# Fitting an antibody to a surface of mixed polarity

How do you cover greasy side chains without stranding the charged ones beside them? That is the problem posed by this site on an Lrp/AsnC ligand binding domain-containing protein from Paracoccaceae, where leucines, glutamates and lysines crowd along a helix and the loop that follows it.

The target sequence: MTNLVFVQLRCRPGTTYKVAEQILLKEVHSELYSTSGDYDLIMKLYVPEGEDTGKFINGILADVTELERSLTTMTFKAF

The starting antibody Fv: VH: DVKLQESGGGSVKLGGSLKLSCVVSGFTFSEHFMSWVRQTPEKRLELVAVITFLLNKTYYPDNVKGRFTISRDNAENTLYLQMSSLKSEDTALYYCARGDQFQPGFAYWGQGTSVTVSS VL: DIQLTQSPASLAVSLGQRATISCRASQSVSLASYYLLHWYQHKPGQPPKLLIKYASELVSGVPARFSGSGSGTDFTLNIHPVEEEDTATYYCQHSYKLPYTFGGGTKLEIK

Numbering is sequential along each chain. Binder residues are marked HC (heavy chain) or LC (light chain), and unmarked residues belong to the target. The structures here are modelled, so every effect on binding is a prediction rather than a measurement. Each candidate is built on and compared with the working design, the best so far.

## The HC loops and LC CDR1

Is mutating HC threonine 52 to histidine and HC lysine 57 to asparagine favourable or unfavourable? Unfavourable, by prediction. HC Thr52 packs against Glu21 and hydrogen bonds to it, while HC Lys57 only grazes it. The candidate has no reliable pose, but an imidazole may fit poorly where a small hydroxyl sits.

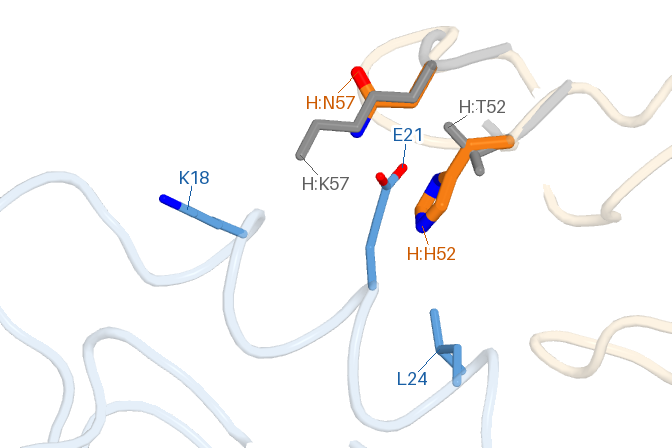
HC threonine 52 to histidine and HC lysine 57 to asparagine, overlaid on the earlier pose near Glu21, with old side chains gray, new ones orange and target residues blue. Only one of the repeated predictions is pictured each time, with dashes for its possible hydrogen bonds; only those that persist from model to model count as bonds in the text.

What would you expect from HC phenylalanine 53 to glycine, HC phenylalanine 102 to tryptophan and LC leucine 31 to threonine? Expect weaker binding. The original residues rest on Leu24, on His29 through Glu31, and on Val28 and Ile60, respectively. Two mutations strip away nonpolar surface and one adds bulk, but without a dependable pose their effects cannot be separated.

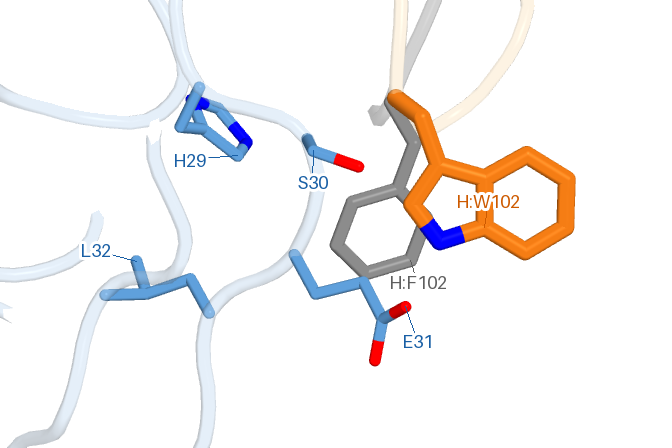
HC phenylalanine 102 to tryptophan, overlaid on the earlier pose beside His29, Ser30 and Glu31.

Weaker or stronger: the binder with HC leucine 54 to phenylalanine and LC alanine 32 to glutamine? Weaker, the model predicts. HC Leu54 lies against Tyr17 and Glu21, and LC Ala32 against Phe56. Both replacements are larger and could crowd these contacts, though the candidate's placement is too uncertain to tell.

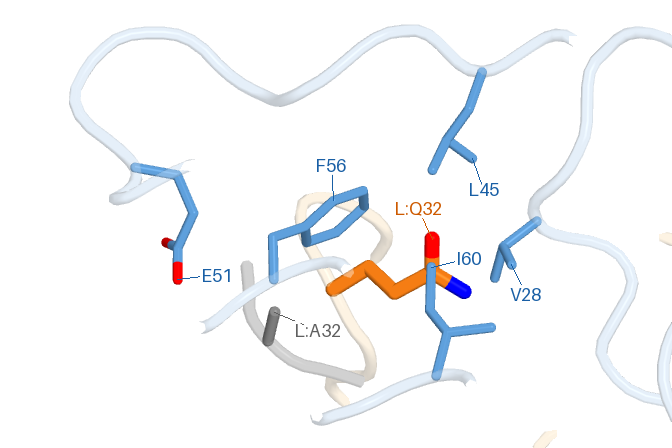
LC alanine 32 to glutamine, overlaid on the earlier pose near Val28, Phe56 and Ile60.

How does HC phenylalanine 102 to arginine change affinity? It raises predicted affinity greatly, and this candidate becomes the working design. The phenyl ring packs against His29, Ser30 and Glu31, whereas arginine merely brushes Leu24. The contacts do not explain the gain. Perhaps removing a ring from that polar stretch lets the antibody settle differently.

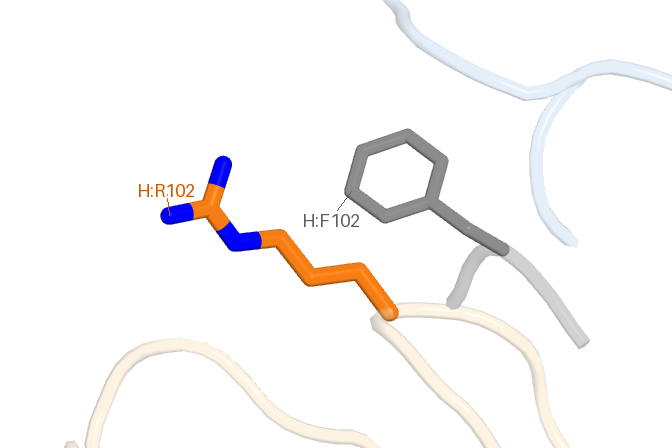
HC phenylalanine 102 to arginine, with the old binder overlaid on the new pose and no target residue near enough to draw.

## Along the Glu21 helix and into its loop

Which direction does affinity move with HC leucine 55 to proline? Sharply downward, in the prediction. HC Leu55 packs against Tyr17, Lys18 and Glu21, and its backbone hydrogen bonds to Glu21. Proline has no backbone NH to donate and restricts the loop's shape, which may be why no convincing pose emerges.

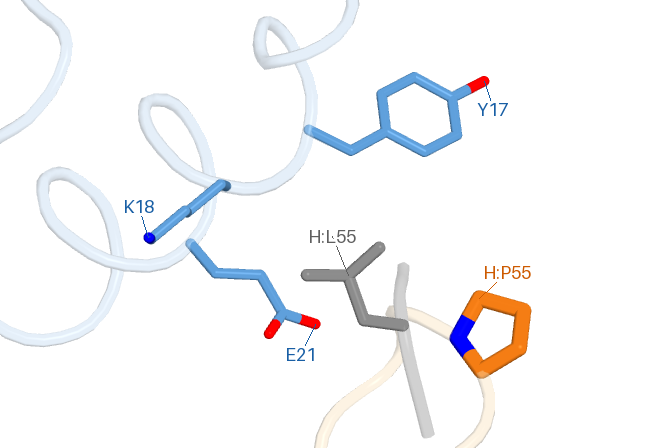
HC leucine 55 to proline, overlaid on the earlier pose beside Tyr17, Lys18 and Glu21.

Is it favourable to mutate HC leucine 55 to glycine, HC glutamine 103 to arginine and HC proline 104 to glycine? It is predicted to be very unfavourable, and the pose is unresolved. Glycine cannot supply the leucine's packing on the helix. The other mutations alter the residues touching Glu27 and, in the proline's case, Leu25, so the damage could come from either loop.

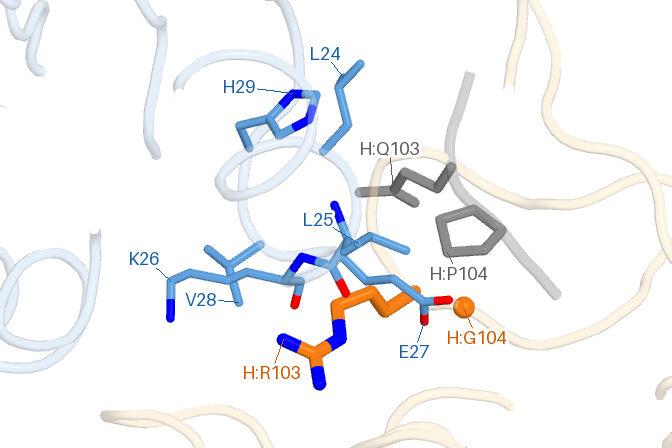
HC glutamine 103 to arginine and HC proline 104 to glycine, overlaid on the earlier pose near Leu25 and Glu27.

What would you expect from HC tyrosine 59 to valine with LC tyrosine 34 to tryptophan? Expect weaker binding. The valine gives up a faint touch on Leu25. The tryptophan trades packing on Val28 and Phe56 for His29 and Pro48, possibly a poorer hydrophobic match, although either mutation could be responsible.

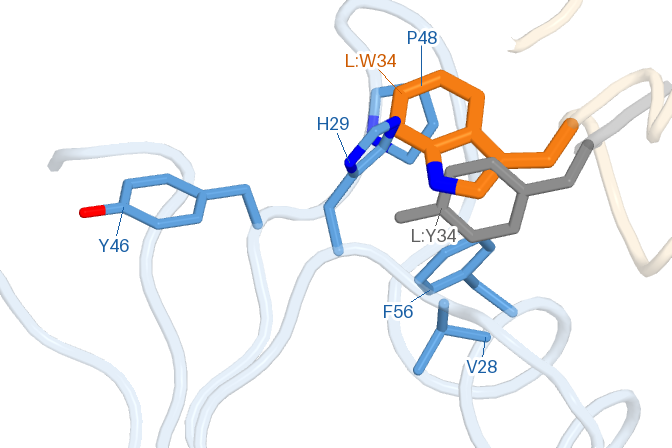
LC tyrosine 34 to tryptophan among Val28, His29, Pro48 and Phe56.

Weaker or stronger: the binder with just HC glutamine 103 to arginine and HC proline 104 to glycine? Much weaker, by prediction, again without a trustworthy pose. This pair therefore does harm even with HC Leu55 intact. Arginine might seem a natural partner for Glu27, but glycine removes the ring that rests on Leu25 and Glu27 and may loosen the loop.

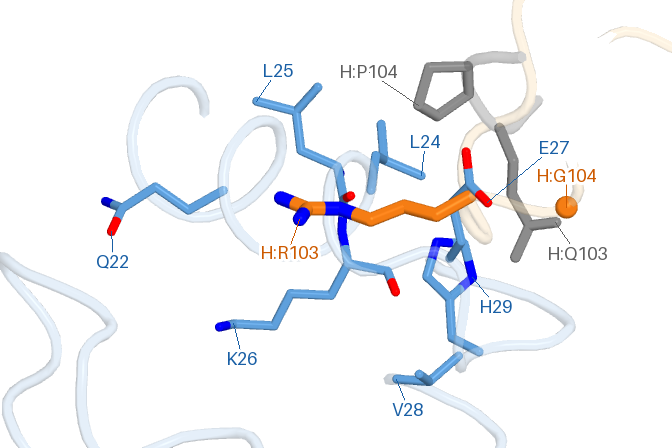
HC glutamine 103 to arginine and HC proline 104 to glycine, overlaid on the earlier pose along Leu24 through His29.

## Around Lys26 and Glu27

How do HC lysine 57 to threonine, HC glutamine 103 to asparagine and LC leucine 36 to arginine change affinity? They raise predicted affinity, and all three enter the working design. HC Thr57 turns a glancing contact with Glu21 into a hydrogen bond, and HC Asn103 adds a hydrogen bond to its packing on Glu27. Where the leucine hardly reaches Lys26, LC Arg36 bonds to the backbone of Lys26 and Glu27 and forms a salt bridge with Glu27.

Elsewhere, LC Tyr54 gains a hydrogen bond to Glu27 and LC Ala32 meets Ile60, while HC Leu54 loses its backbone bond to Glu21 and some packing on Glu27 and Val28 disappears. Supplying donors to the target's oxygens plausibly outweighs those losses, but the credit is shared.

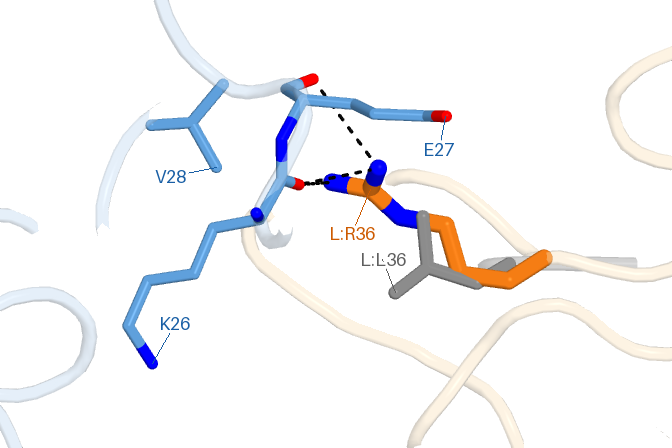
LC leucine 36 to arginine beside Lys26, Glu27 and Val28.

Which direction does affinity move with LC serine 30 to glutamate and LC leucine 31 to tyrosine? Upward, the model predicts, and the working design takes both. Neither residue at LC position 30 holds a steady contact. LC Tyr31 keeps the leucine's packing on Lys26, hydrogen bonds to that lysine and also reaches Val28. A ring tipped with a hydroxyl suits such a mixed patch, though the glutamate's charge may contribute too.

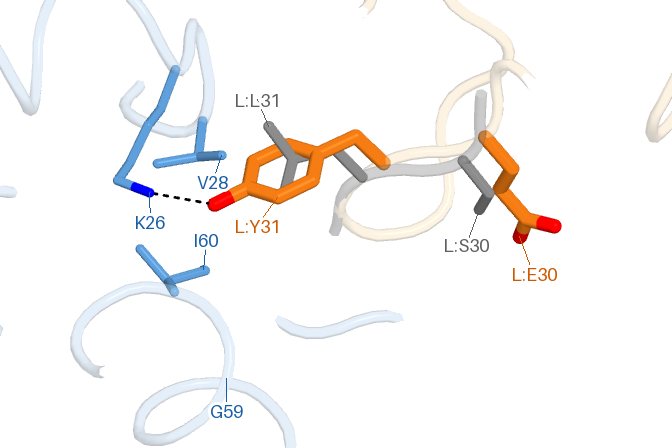
LC leucine 31 to tyrosine and LC serine 30 to glutamate, with Lys26, Val28, Gly59 and Ile60.

Are HC leucine 55 to phenylalanine and LC arginine 36 to glutamine favourable or unfavourable? Strongly unfavourable, by prediction, with no settled pose. A rigid ring may not fit the leucine's place against Tyr17, Lys18 and Glu21. Glutamine, shorter and neutral, may miss the arginine's bonds to the Lys26 and Glu27 backbone.

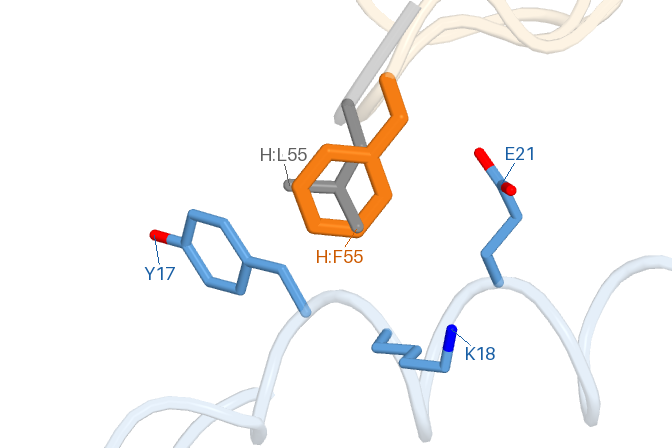
HC leucine 55 to phenylalanine near Tyr17, Lys18 and Glu21.

What would you expect from HC phenylalanine 33 to tyrosine, HC arginine 102 to glutamine and LC serine 95 to alanine? Expect much weaker binding. HC Tyr33 keeps Leu25 and gains a hydrogen bond to Glu27, but lets go of Leu24. The other two positions lose their light touches on Leu24 and Glu27.

Meanwhile HC Asn103 leaves Glu27 and HC Pro104 leaves Leu25. New contacts from LC Tyr31 to the Ile60 backbone and from LC Ser33 to Phe56 apparently do not compensate. An added hydrogen bond can come with a larger loss next door.

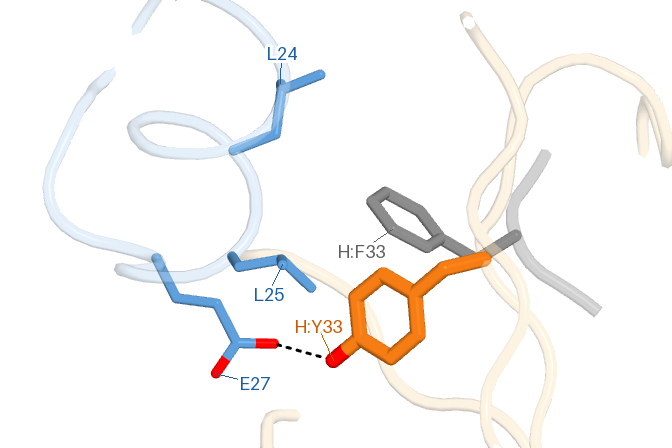
HC phenylalanine 33 to tyrosine beside Leu24, Leu25 and Glu27.

## HC CDR2 and the LC loops

Weaker or stronger: the binder with HC leucine 54 to aspartate and LC tyrosine 31 to lysine? Much weaker, according to the prediction. The leucine packs on Tyr17, Ala20 and Glu21, and the tyrosine on Lys26 and Val28. No firm pose is available, but each mutation probably brings like charges together, aspartate near Glu21 and lysine near Lys26.

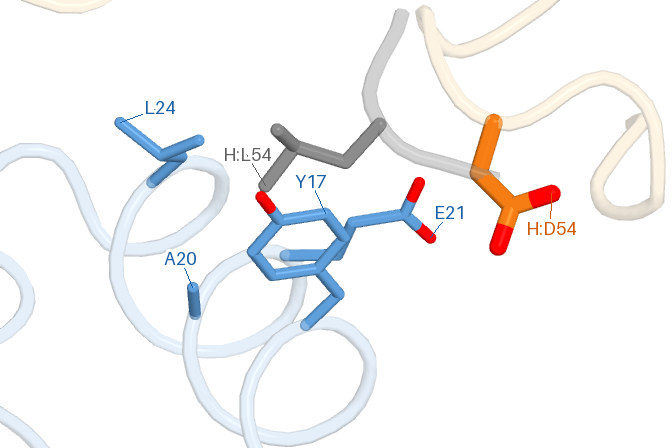
HC leucine 54 to aspartate, overlaid on the earlier pose near Tyr17, Ala20 and Glu21.

How do HC leucine 55 to lysine, LC tyrosine 31 to tryptophan and LC leucine 98 to tyrosine change affinity? They lower predicted affinity steeply and leave the pose in doubt. Lysine puts a charge where leucine packs against Lys18, and tryptophan lacks the hydroxyl that can bond to Lys26. LC Leu98 only skims Leu25, and the effect of enlarging it is unclear.

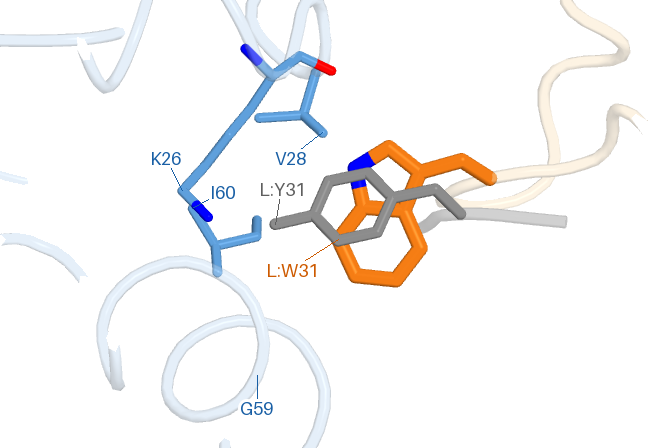
LC tyrosine 31 to tryptophan near Lys26, Val28, Gly59 and Ile60.

Which direction does affinity move with HC asparagine 56 to serine, LC tyrosine 31 to arginine and LC tyrosine 100 to isoleucine? Far downward, as modelled. HC position 56 grazes Glu21 either way. LC Arg31 still packs on Lys26, but loses the hydrogen bond and Val28 and sets two positive charges close together, a likely penalty. LC Ile100 also drops faint contacts with Leu25 and Glu27, and LC Tyr54 loses its bond to Glu27.

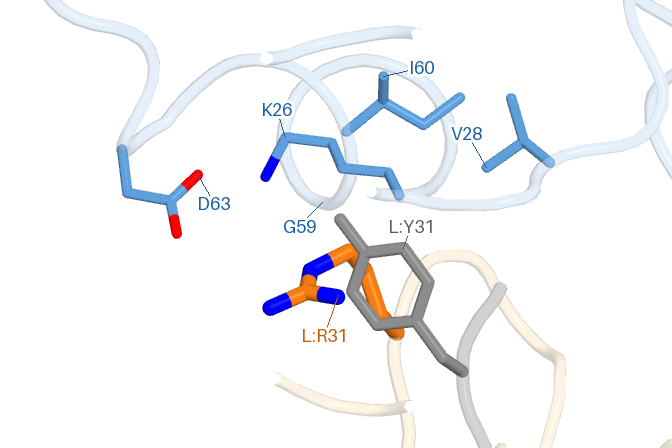
LC tyrosine 31 to arginine near Lys26, Val28 and Asp63.

Is LC arginine 36 to lysine favourable or unfavourable? Unfavourable, the model predicts. In the working design, the arginine hydrogen bonds to the backbone of both Lys26 and Glu27. Lysine keeps only the Lys26 bond, although it forms a salt bridge with Glu27 and LC Tyr34 regains Val28. Charge alone seems insufficient, since arginine's broad guanidinium can span two backbone carbonyls.

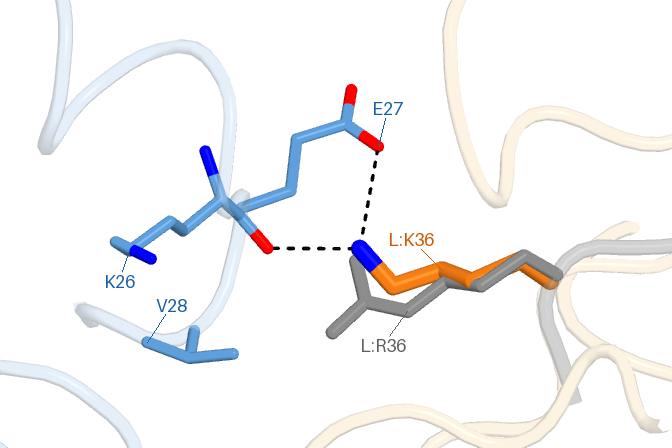
LC arginine 36 to lysine beside Lys26, Glu27 and Val28.

## What the target asks of a binder

The best design overall carries HC Thr57, HC Arg102, HC Asn103, LC Glu30, LC Tyr31 and LC Arg36. It is predicted to bind far better than the start, with a confidently modelled interface.

Its sequence: VH: DVKLQESGGGSVKLGGSLKLSCVVSGFTFSEHFMSWVRQTPEKRLELVAVITFLLNTTYYPDNVKGRFTISRDNAENTLYLQMSSLKSEDTALYYCARGDQRNPGFAYWGQGTSVTVSS VL: DIQLTQSPASLAVSLGQRATISCRASQSVEYASYYRLHWYQHKPGQPPKLLIKYASELVSGVPARFSGSGSGTDFTLNIHPVEEEDTATYYCQHSYKLPYTFGGGTKLEIK

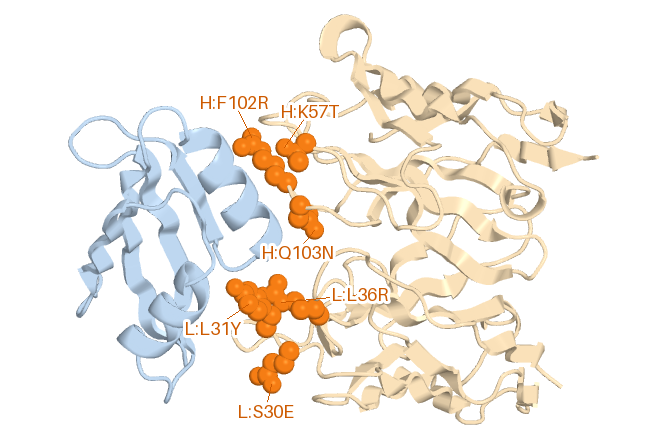
The final complex, with the target pale blue, the binder pale orange and side chains that differ from the start as orange spheres.

Along the helix, the predictions favour nonpolar cover: HC Leu54 and HC Leu55 against Tyr17 and its neighbours, and HC Phe33, HC Phe53 and HC Pro104 over Leu24 and Leu25. Glu21 takes hydrogen bonds from the small hydroxyls of HC Thr52 and HC Thr57 and from the HC Leu55 backbone.

Around Lys26 and Glu27, they favour well-placed polar groups: HC Asn103 and LC Tyr54 for Glu27, LC Arg36 for the backbone, and LC Tyr31 for Lys26 and Val28. Small LC Ala32 and LC Ser33 rest on Phe56 and Pro48. At HC position 102, arginine is preferred to phenylalanine despite making little contact.

The predictions argue against proline at HC position 55, lysine at LC position 36, and changing HC Asn103's and HC Pro104's positions to arginine and glycine together. With less certainty, because the mutations come in groups, they also discourage other replacements for the two HC leucines, an acid facing Glu21 and a positive charge at LC position 31.